User: I have a nanobody designed against a rhodanese protein from Methylococcales. How does it sit?

Target: MIDVKEDFVLIDAHPTEEYNLAYIDGARHFGFQSNHLGNWEKDVAMPNNPTKEDYRAVLGSDKNKKIVIYCGLTKCGRSHNAASWAKKLGYTNLYRMPGGISAWIDAGYSYKTNLNK

Starting nanobody: EVQLQASGGGFVQPGGSLRLSCAASGSINSLYFIGWFRQAPGKEREFVSAIRLKGGADSYYADSVKGRFTISRDNSKNTVYLQMNSLRAEDTATYYCAPMDGYFSGGDGEYWGQGTQVTVSS

Predicted starting complex, target first:
Amino acid sequence: MIDVKEDFVLIDAHPTEEYNLAYIDGARHFGFQSNHLGNWEKDVAMPNNPTKEDYRAVLGSDKNKKIVIYCGLTKCGRSHNAASWAKKLGYTNLYRMPGGISAWIDAGYSYKTNLNK
Amino acid sequence: EVQLQASGGGFVQPGGSLRLSCAASGSINSLYFIGWFRQAPGKEREFVSAIRLKGGADSYYADSVKGRFTISRDNSKNTVYLQMNSLRAEDTATYYCAPMDGYFSGGDGEYWGQGTQVTVSS
Repeated sequence: MIDVKEDFVLIDAHPTEEYNLAYIDGARHFGFQSNHLGNWEKDVAMPNNPTKEDYRAVLGSDKNKKIVIYCGLTKCGRSHNAASWAKKLGYTNLYRMPGGISAWIDAGYSYKTNLNK
Repeated sequence: EVQLQASGGGFVQPGGSLRLSCAASGSINSLYFIGWFRQAPGKEREFVSAIRLKGGADSYYADSVKGRFTISRDNSKNTVYLQMNSLRAEDTATYYCAPMDGYFSGGDGEYWGQGTQVTVSS
């Protein structure tokens, strides 16, 4: 459960178009594929071929800070992939949000969008 | 398992209108969002519009279609519609509808059907 007063980093692991449609307020975006192959170029689901350093910038400089990662209900493998890479990059305090943004919507919480209404 | 089928395409002159239908094999109330996408020959598939199905009725549009296209739904017919007005040559494409539940970067549950062809030409 996400506590609105707790200091943590929230990561949306969806591909860009799903992120743009709906994301949890305060989430930073870095998309991953559903299957963790262990190959950076194949595992990332972002435009413009970002690097591991780009991901570190999203995760932040404090590798002990609480980081919560989510994706969608149906295939939450993207959040596992994101967490696996963060662990390889030295981050130690990682959590995945059960049920992802689908559970957030079902609970009646608001979401943000980058799309025109 | 809900399958979506797009229909209603055709030939139209610039400035004309068409209404596309996205009919579901099951209840659309089990889905969070349905999106419309299009792909012209030699181009990448692009987002057109989306509608929220659970907990609201919000509608979303790409910049290129805002003000000309309207997405809507009819729960009694289990169908989402895309009303396309003021059509332009650049709207020529195959149009697809799909759930937006982890679709587009190779997640399982890709729901791309054959799509429906829209051709805008004099």

Advisor: All structures and binding outcomes here are computed, not measured. Numbering runs sequentially along each chain, without an antibody scheme.

In CDR1, the binder's Y32 and F33 cover the target's I105 and its neighbours. In CDR2, R52, K54 and D58 meet the target's Y111, D106 and K117, respectively. Framework residues, including Y60 and Y61, lie along the target's tail, while CDR3 reaches the target's E18, L21 and R78.

User: Should I prioritize Y32→R in CDR1?

Advisor: No, predicted binding falls, so the starting design stays. Tyrosine rests against the target's S102, I105 and D106 and hydrogen-bonds to D106. Arginine gains a salt bridge to D106 and a hydrogen bond to S102, but stops packing against I105 and D106. The ring's fit probably matters more than the added charge.

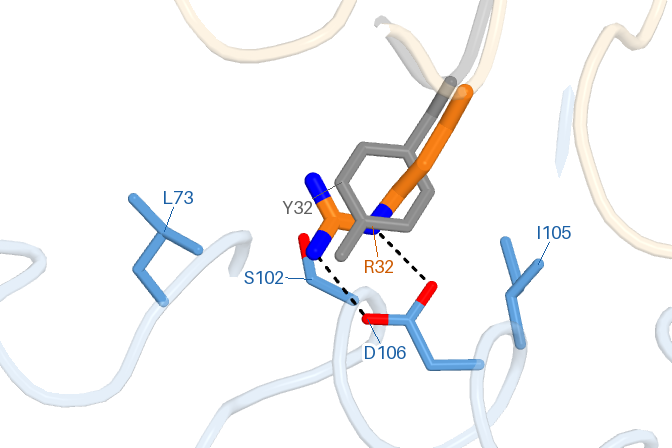
Y32→R beside the target's S102, I105 and D106, with the old side chain gray, the new one orange and target residues blue. Each close-up shows one of several predicted models, with close polar atoms joined by dashes; only those that persist from model to model count as bonds in the text.

User: Would ordering Y103→D in CDR3 give me a better binder?

Advisor: Yes, a better one is predicted, and it becomes the best design so far. Tyrosine has no steady contact, whereas aspartate hydrogen-bonds to the target's S34 and forms a salt bridge with its R78. That charge pairing plausibly helps anchor this version of the loop.

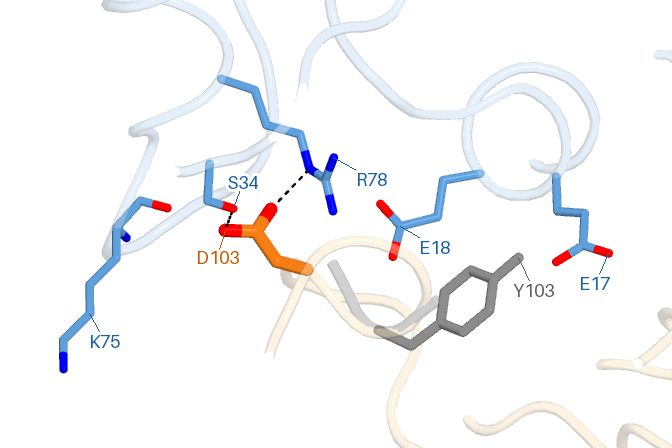
Y103→D with the target's S34, K75 and R78.

User: Suppose R52→L in CDR2 and D103→E are added. Is the binder poorer?

Advisor: Yes, it is modelled as poorer, so neither stays. Leucine packs against the target's I105 and Y111 but cannot make arginine's hydrogen bond to Y111. Glutamate keeps the bond to the target's S34 but loses the R78 salt bridge. The binder's Y32 also lets go of the target's I105 and D106. Either swap could be responsible.

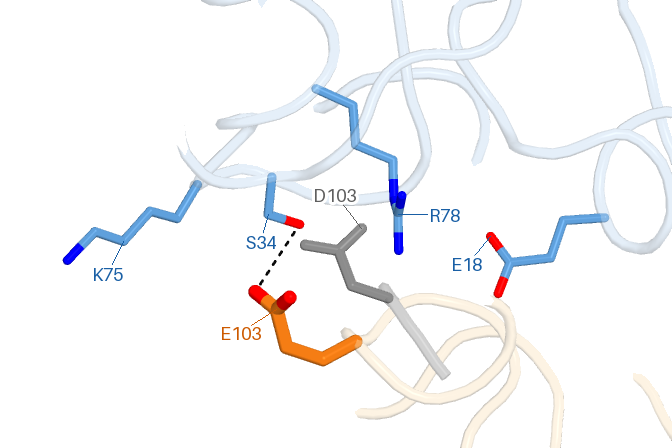
D103→E with the target's S34, K75 and R78.

User: Do K54→R in CDR2 and G106→Y in CDR3 deserve priority?

Advisor: Yes, predicted binding rises, and both carry forward. Lysine by now only grazes the target's D106, while arginine forms a salt bridge with it. The new tyrosine, like the glycine it replaces, hardly reaches the target's R78. The salt bridge is the more visible explanation, but neither swap is isolated.

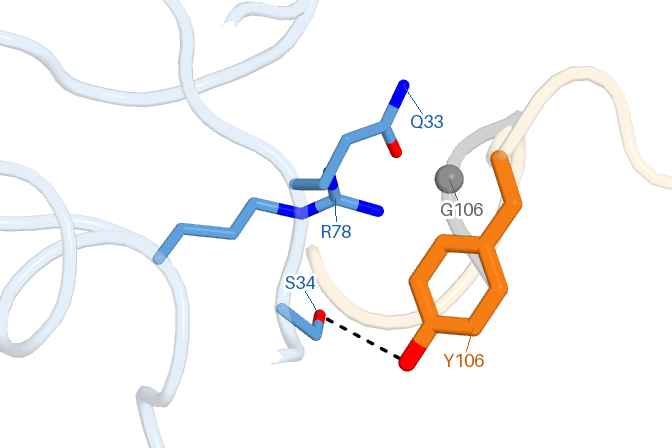
G106→Y with the target's Q33, S34 and R78.

User: Would Y32→K improve on what I have now?

Advisor: No, it is predicted to bind worse and is dropped. Lysine forms a salt bridge with the target's D106, hydrogen-bonds to S102 and still touches I105, but loses tyrosine's packing against L73 and D106. As with arginine, a flexible charged chain seems a poor substitute for a broad ring.

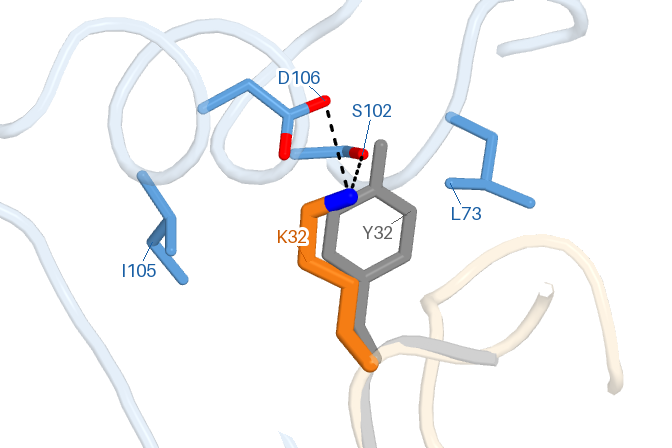
Y32→K with the target's L73, S102, I105 and D106.

User: With D101→H in CDR3, does binding suffer?

Advisor: No, predicted binding improves, making this the best design so far. Aspartate only brushes the target's E18, G72 and L73. Histidine packs against the target's H14, E18 and I101 and hydrogen-bonds with H14 and E18, although neighbouring binder residues lose backbone bonds to E18 and R78. A compact polar ring seems to fit here, and removing a negative charge near the target's E18 may also help.

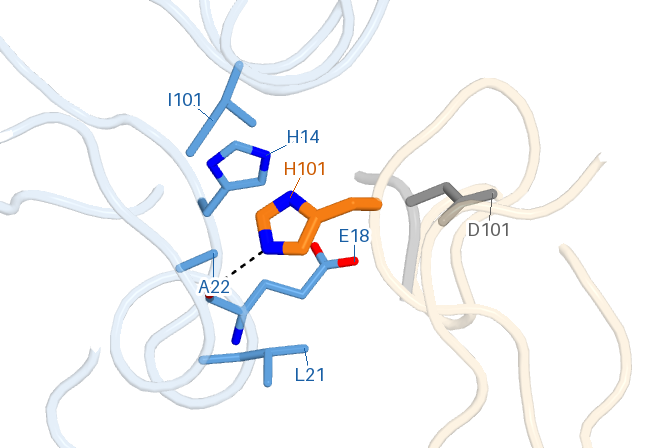
D101→H with the target's H14, E18 and I101.

User: Should H101→S with Y106→R be high on my list?

Advisor: No, computed binding falls, and both are discarded. Little serine gives up histidine's contacts with the target's H14, E18 and I101. Arginine gains a salt bridge to the target's E17, but the tyrosine it replaces now hydrogen-bonds to E17 and leans on E18. Either ring's loss could matter.

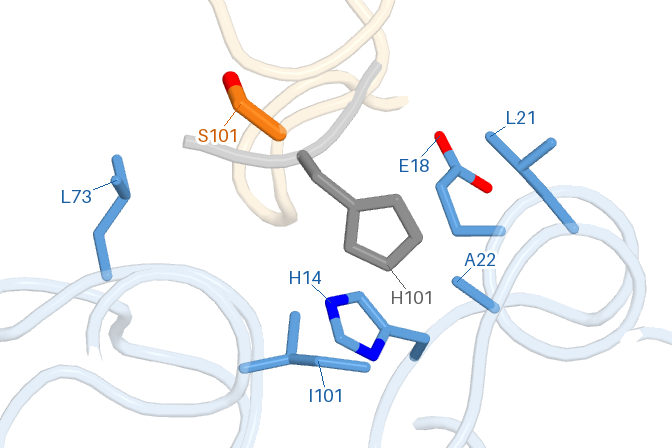
H101→S with the target's H14, E18, L73 and I101.

User: Is D58→S in CDR2 a better binder to order?

Advisor: No, the prediction is for an equivalent one, so aspartate stays. It packs against the target's K117 and forms a salt bridge with it, while serine makes no lasting contact. That pairing at the target's very end appears dispensable.

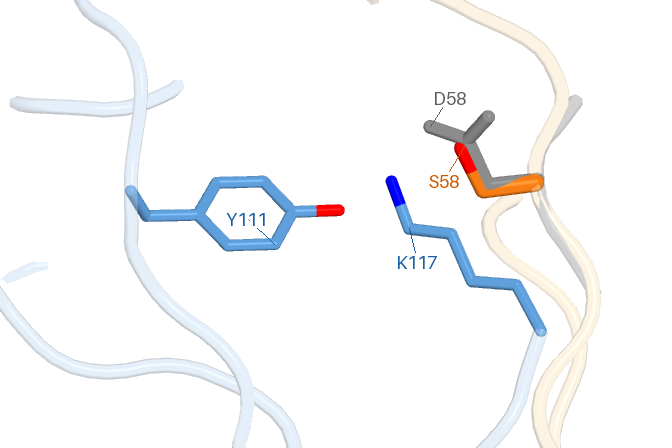
D58→S with the target's Y111 and K117.

User: Suppose the binder has Y32→H and, in CDR3, G107→D. Is it poorer?

Advisor: Yes, poorer in the predictions, so neither is kept. Histidine preserves tyrosine's contacts with the target's S102, I105 and D106. Aspartate loses glycine's backbone bond to the target's R78 and only skims its Q33. Elsewhere, the binder's H101 loses its hydrogen bond to the target's H14. The blame cannot be assigned to one swap.

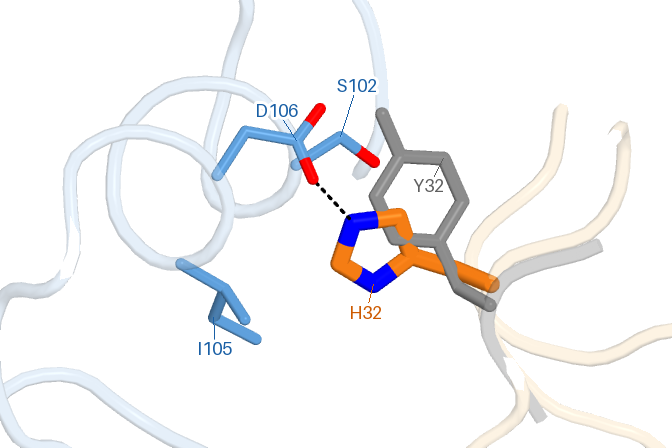
Y32→H with the target's S102, I105 and D106.

User: Should I prioritize G107→L?

Advisor: There is no particular reason to, as predicted binding is about unchanged, and glycine stays. Leucine trades the backbone bond to the target's R78 for packing against its E18. Either that bond matters little or the packing compensates.

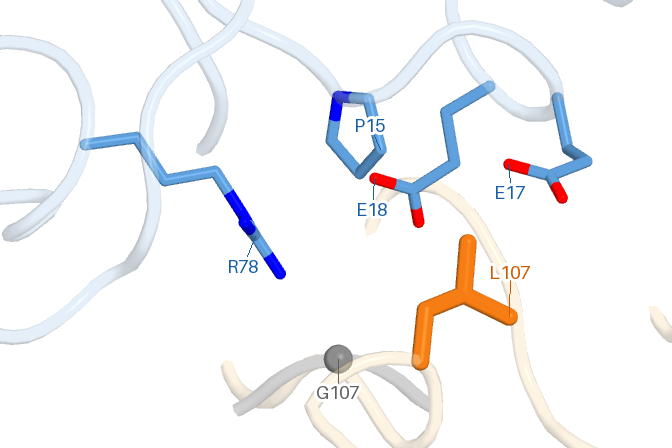
G107→L with the target's P15, E17, E18 and R78.

User: Would S59→D in CDR2 get me a better binder?

Advisor: No, a comparable one is expected, so serine stays. Both residues sit at the fringe of the target's N116 and K117, and the added charge finds no partner.

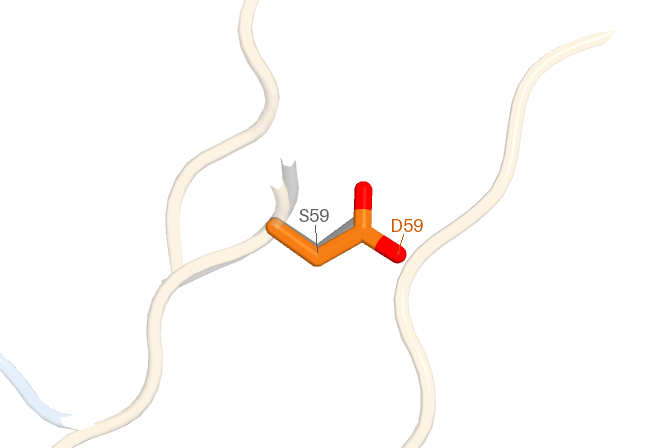
S59→D, with no target residue close enough to be drawn.

User: If G102→D is present in CDR3, does the binder weaken?

Advisor: No, it is modelled as about as good, and glycine remains. Glycine's backbone bond to the target's S102 disappears, and aspartate scarcely meets the target's E18. The binder's H101 gains a bond to the backbone of the target's A22, perhaps offsetting the loss.

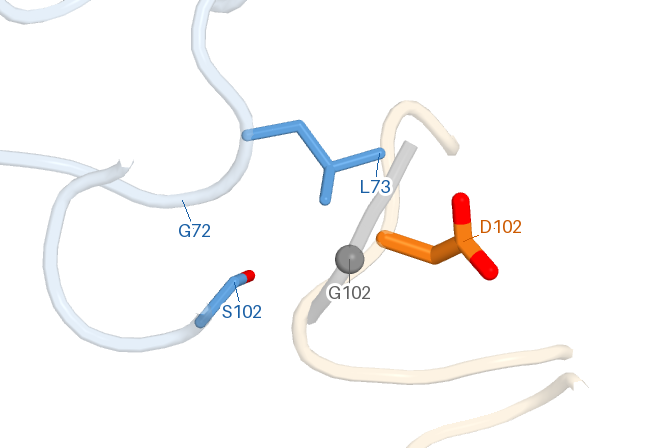
G102→D with the target's G72, L73 and S102.

User: Is D103→S worth prioritizing?

Advisor: Not especially: predicted binding holds level, and aspartate stays. In the best design so far, aspartate merely rests on the target's L73, while the binder's D108 holds the target's S34 and R78. Serine gives up most of that L73 contact, apparently at little cost.

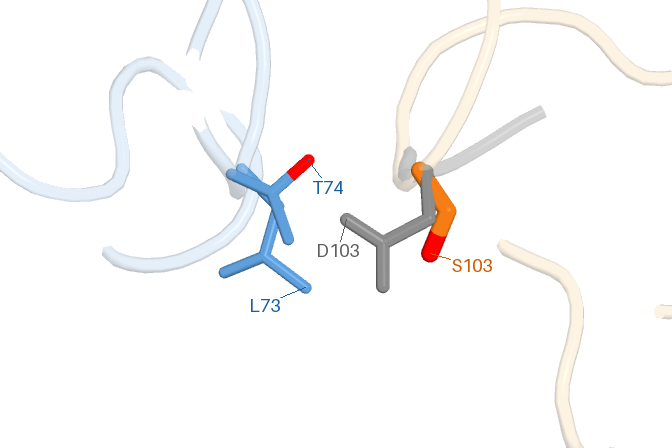
D103→S with the target's L73 and T74.

User: Would ordering D103→E with G107→N be an upgrade?

Advisor: No, the pair is predicted to be equivalent and is not adopted. Glutamate exchanges packing on the target's L73 for a salt bridge to its K75. Asparagine keeps the backbone bond to the target's R78 and adds packing against P15. These new contacts bring no evident gain.

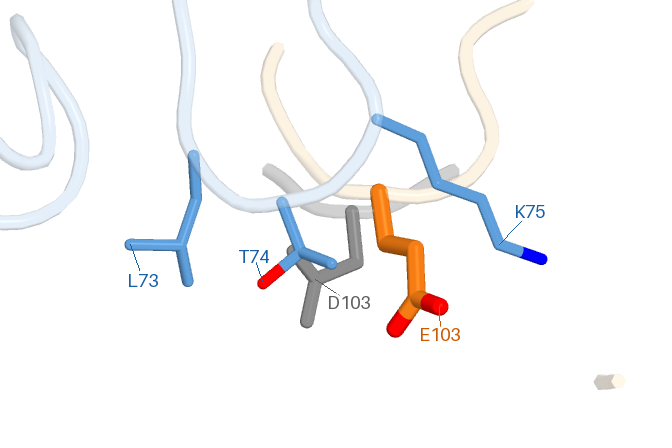
D103→E with the target's L73, T74 and K75.

User: Suppose I use R54→W. Is that a poorer binder?

Advisor: Yes, predicted binding is poorer, so arginine stays. Tryptophan hydrogen-bonds to the target's D106 but cannot form arginine's salt bridge. This suggests that a positive charge within reach of that aspartate is worth more than a neutral donor.

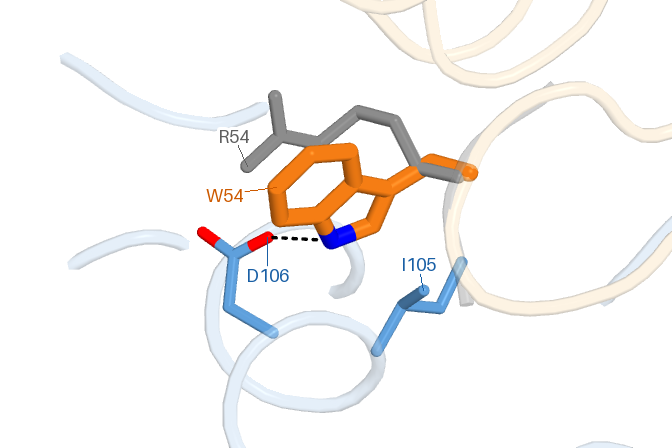
R54→W with the target's I105 and D106.

User: Should I favor H101→Y together with G102→M?

Advisor: No, modelled binding drops, and neither carries forward. Tyrosine retains histidine's packing and reaches the target's L21 and A22, but loses the hydrogen bond to its H14. Methionine loses glycine's backbone bond to the target's S102 and makes little contact. Contacts shift elsewhere too, so added bulk may displace the loop, though either swap could be the cause.

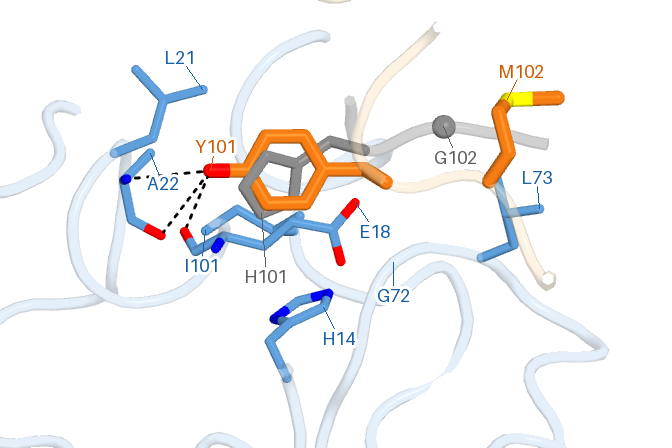
H101→Y and G102→M with the target's H14, E18, L21, A22 and L73.

User: Would D103→Y give me a better binder?

Advisor: No, an equivalent one is predicted, so aspartate stays. Tyrosine keeps the packing on the target's L73 and extends it to K75. Restoring the original residue has no clear cost, which suggests that aspartate's earlier advantage depends on the surrounding loop.

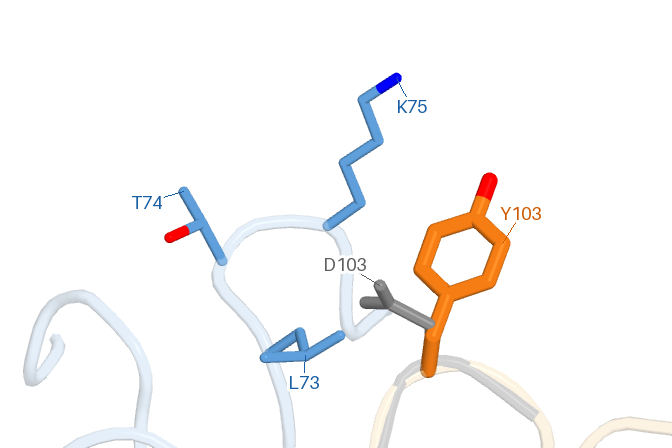
D103→Y with the target's L73, T74 and K75.

User: Which design is best overall?

Advisor: The one with K54→R, D101→H, Y103→D and G106→Y. It is predicted to bind far better than the start, with a confidently modelled interface.

Final nanobody: EVQLQASGGGFVQPGGSLRLSCAASGSINSLYFIGWFRQAPGKEREFVSAIRLRGGADSYYADSVKGRFTISRDNSKNTVYLQMNSLRAEDTATYYCAPMHGDFSYGDGEYWGQGTQVTVSS

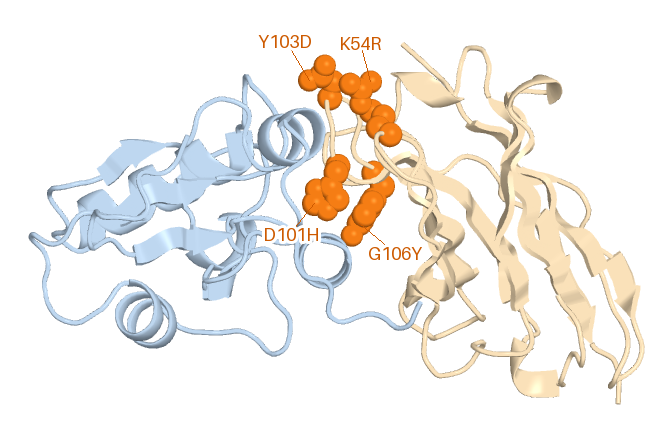
The final complex, with the target pale blue, the binder pale orange and side chains that differ from the start as orange spheres.

User: What does this target want from a binder?

Advisor: The predictions favor tyrosine at binder position 32, covering the target's S102, I105 and D106, and arginine at 54, pairing with that same D106. At binder position 101 they favor histidine, a compact polar ring against the target's H14, E18 and I101. The binder's R52 and Y106 are sensible to keep, though they change only alongside other swaps. Its F33, Y60, Y61, M100 and D108 also carry the modelled interface, but their alternatives are untested.

Binder positions 58, 59, 102, 103 and 107 each tolerate at least one substitution without predicted gain. The predictions argue against flexible positive side chains at 32 and tryptophan at 54 and, less certainly, against shrinking or enlarging the histidine at 101. They give no reason to sacrifice a well-seated ring for an extra salt bridge.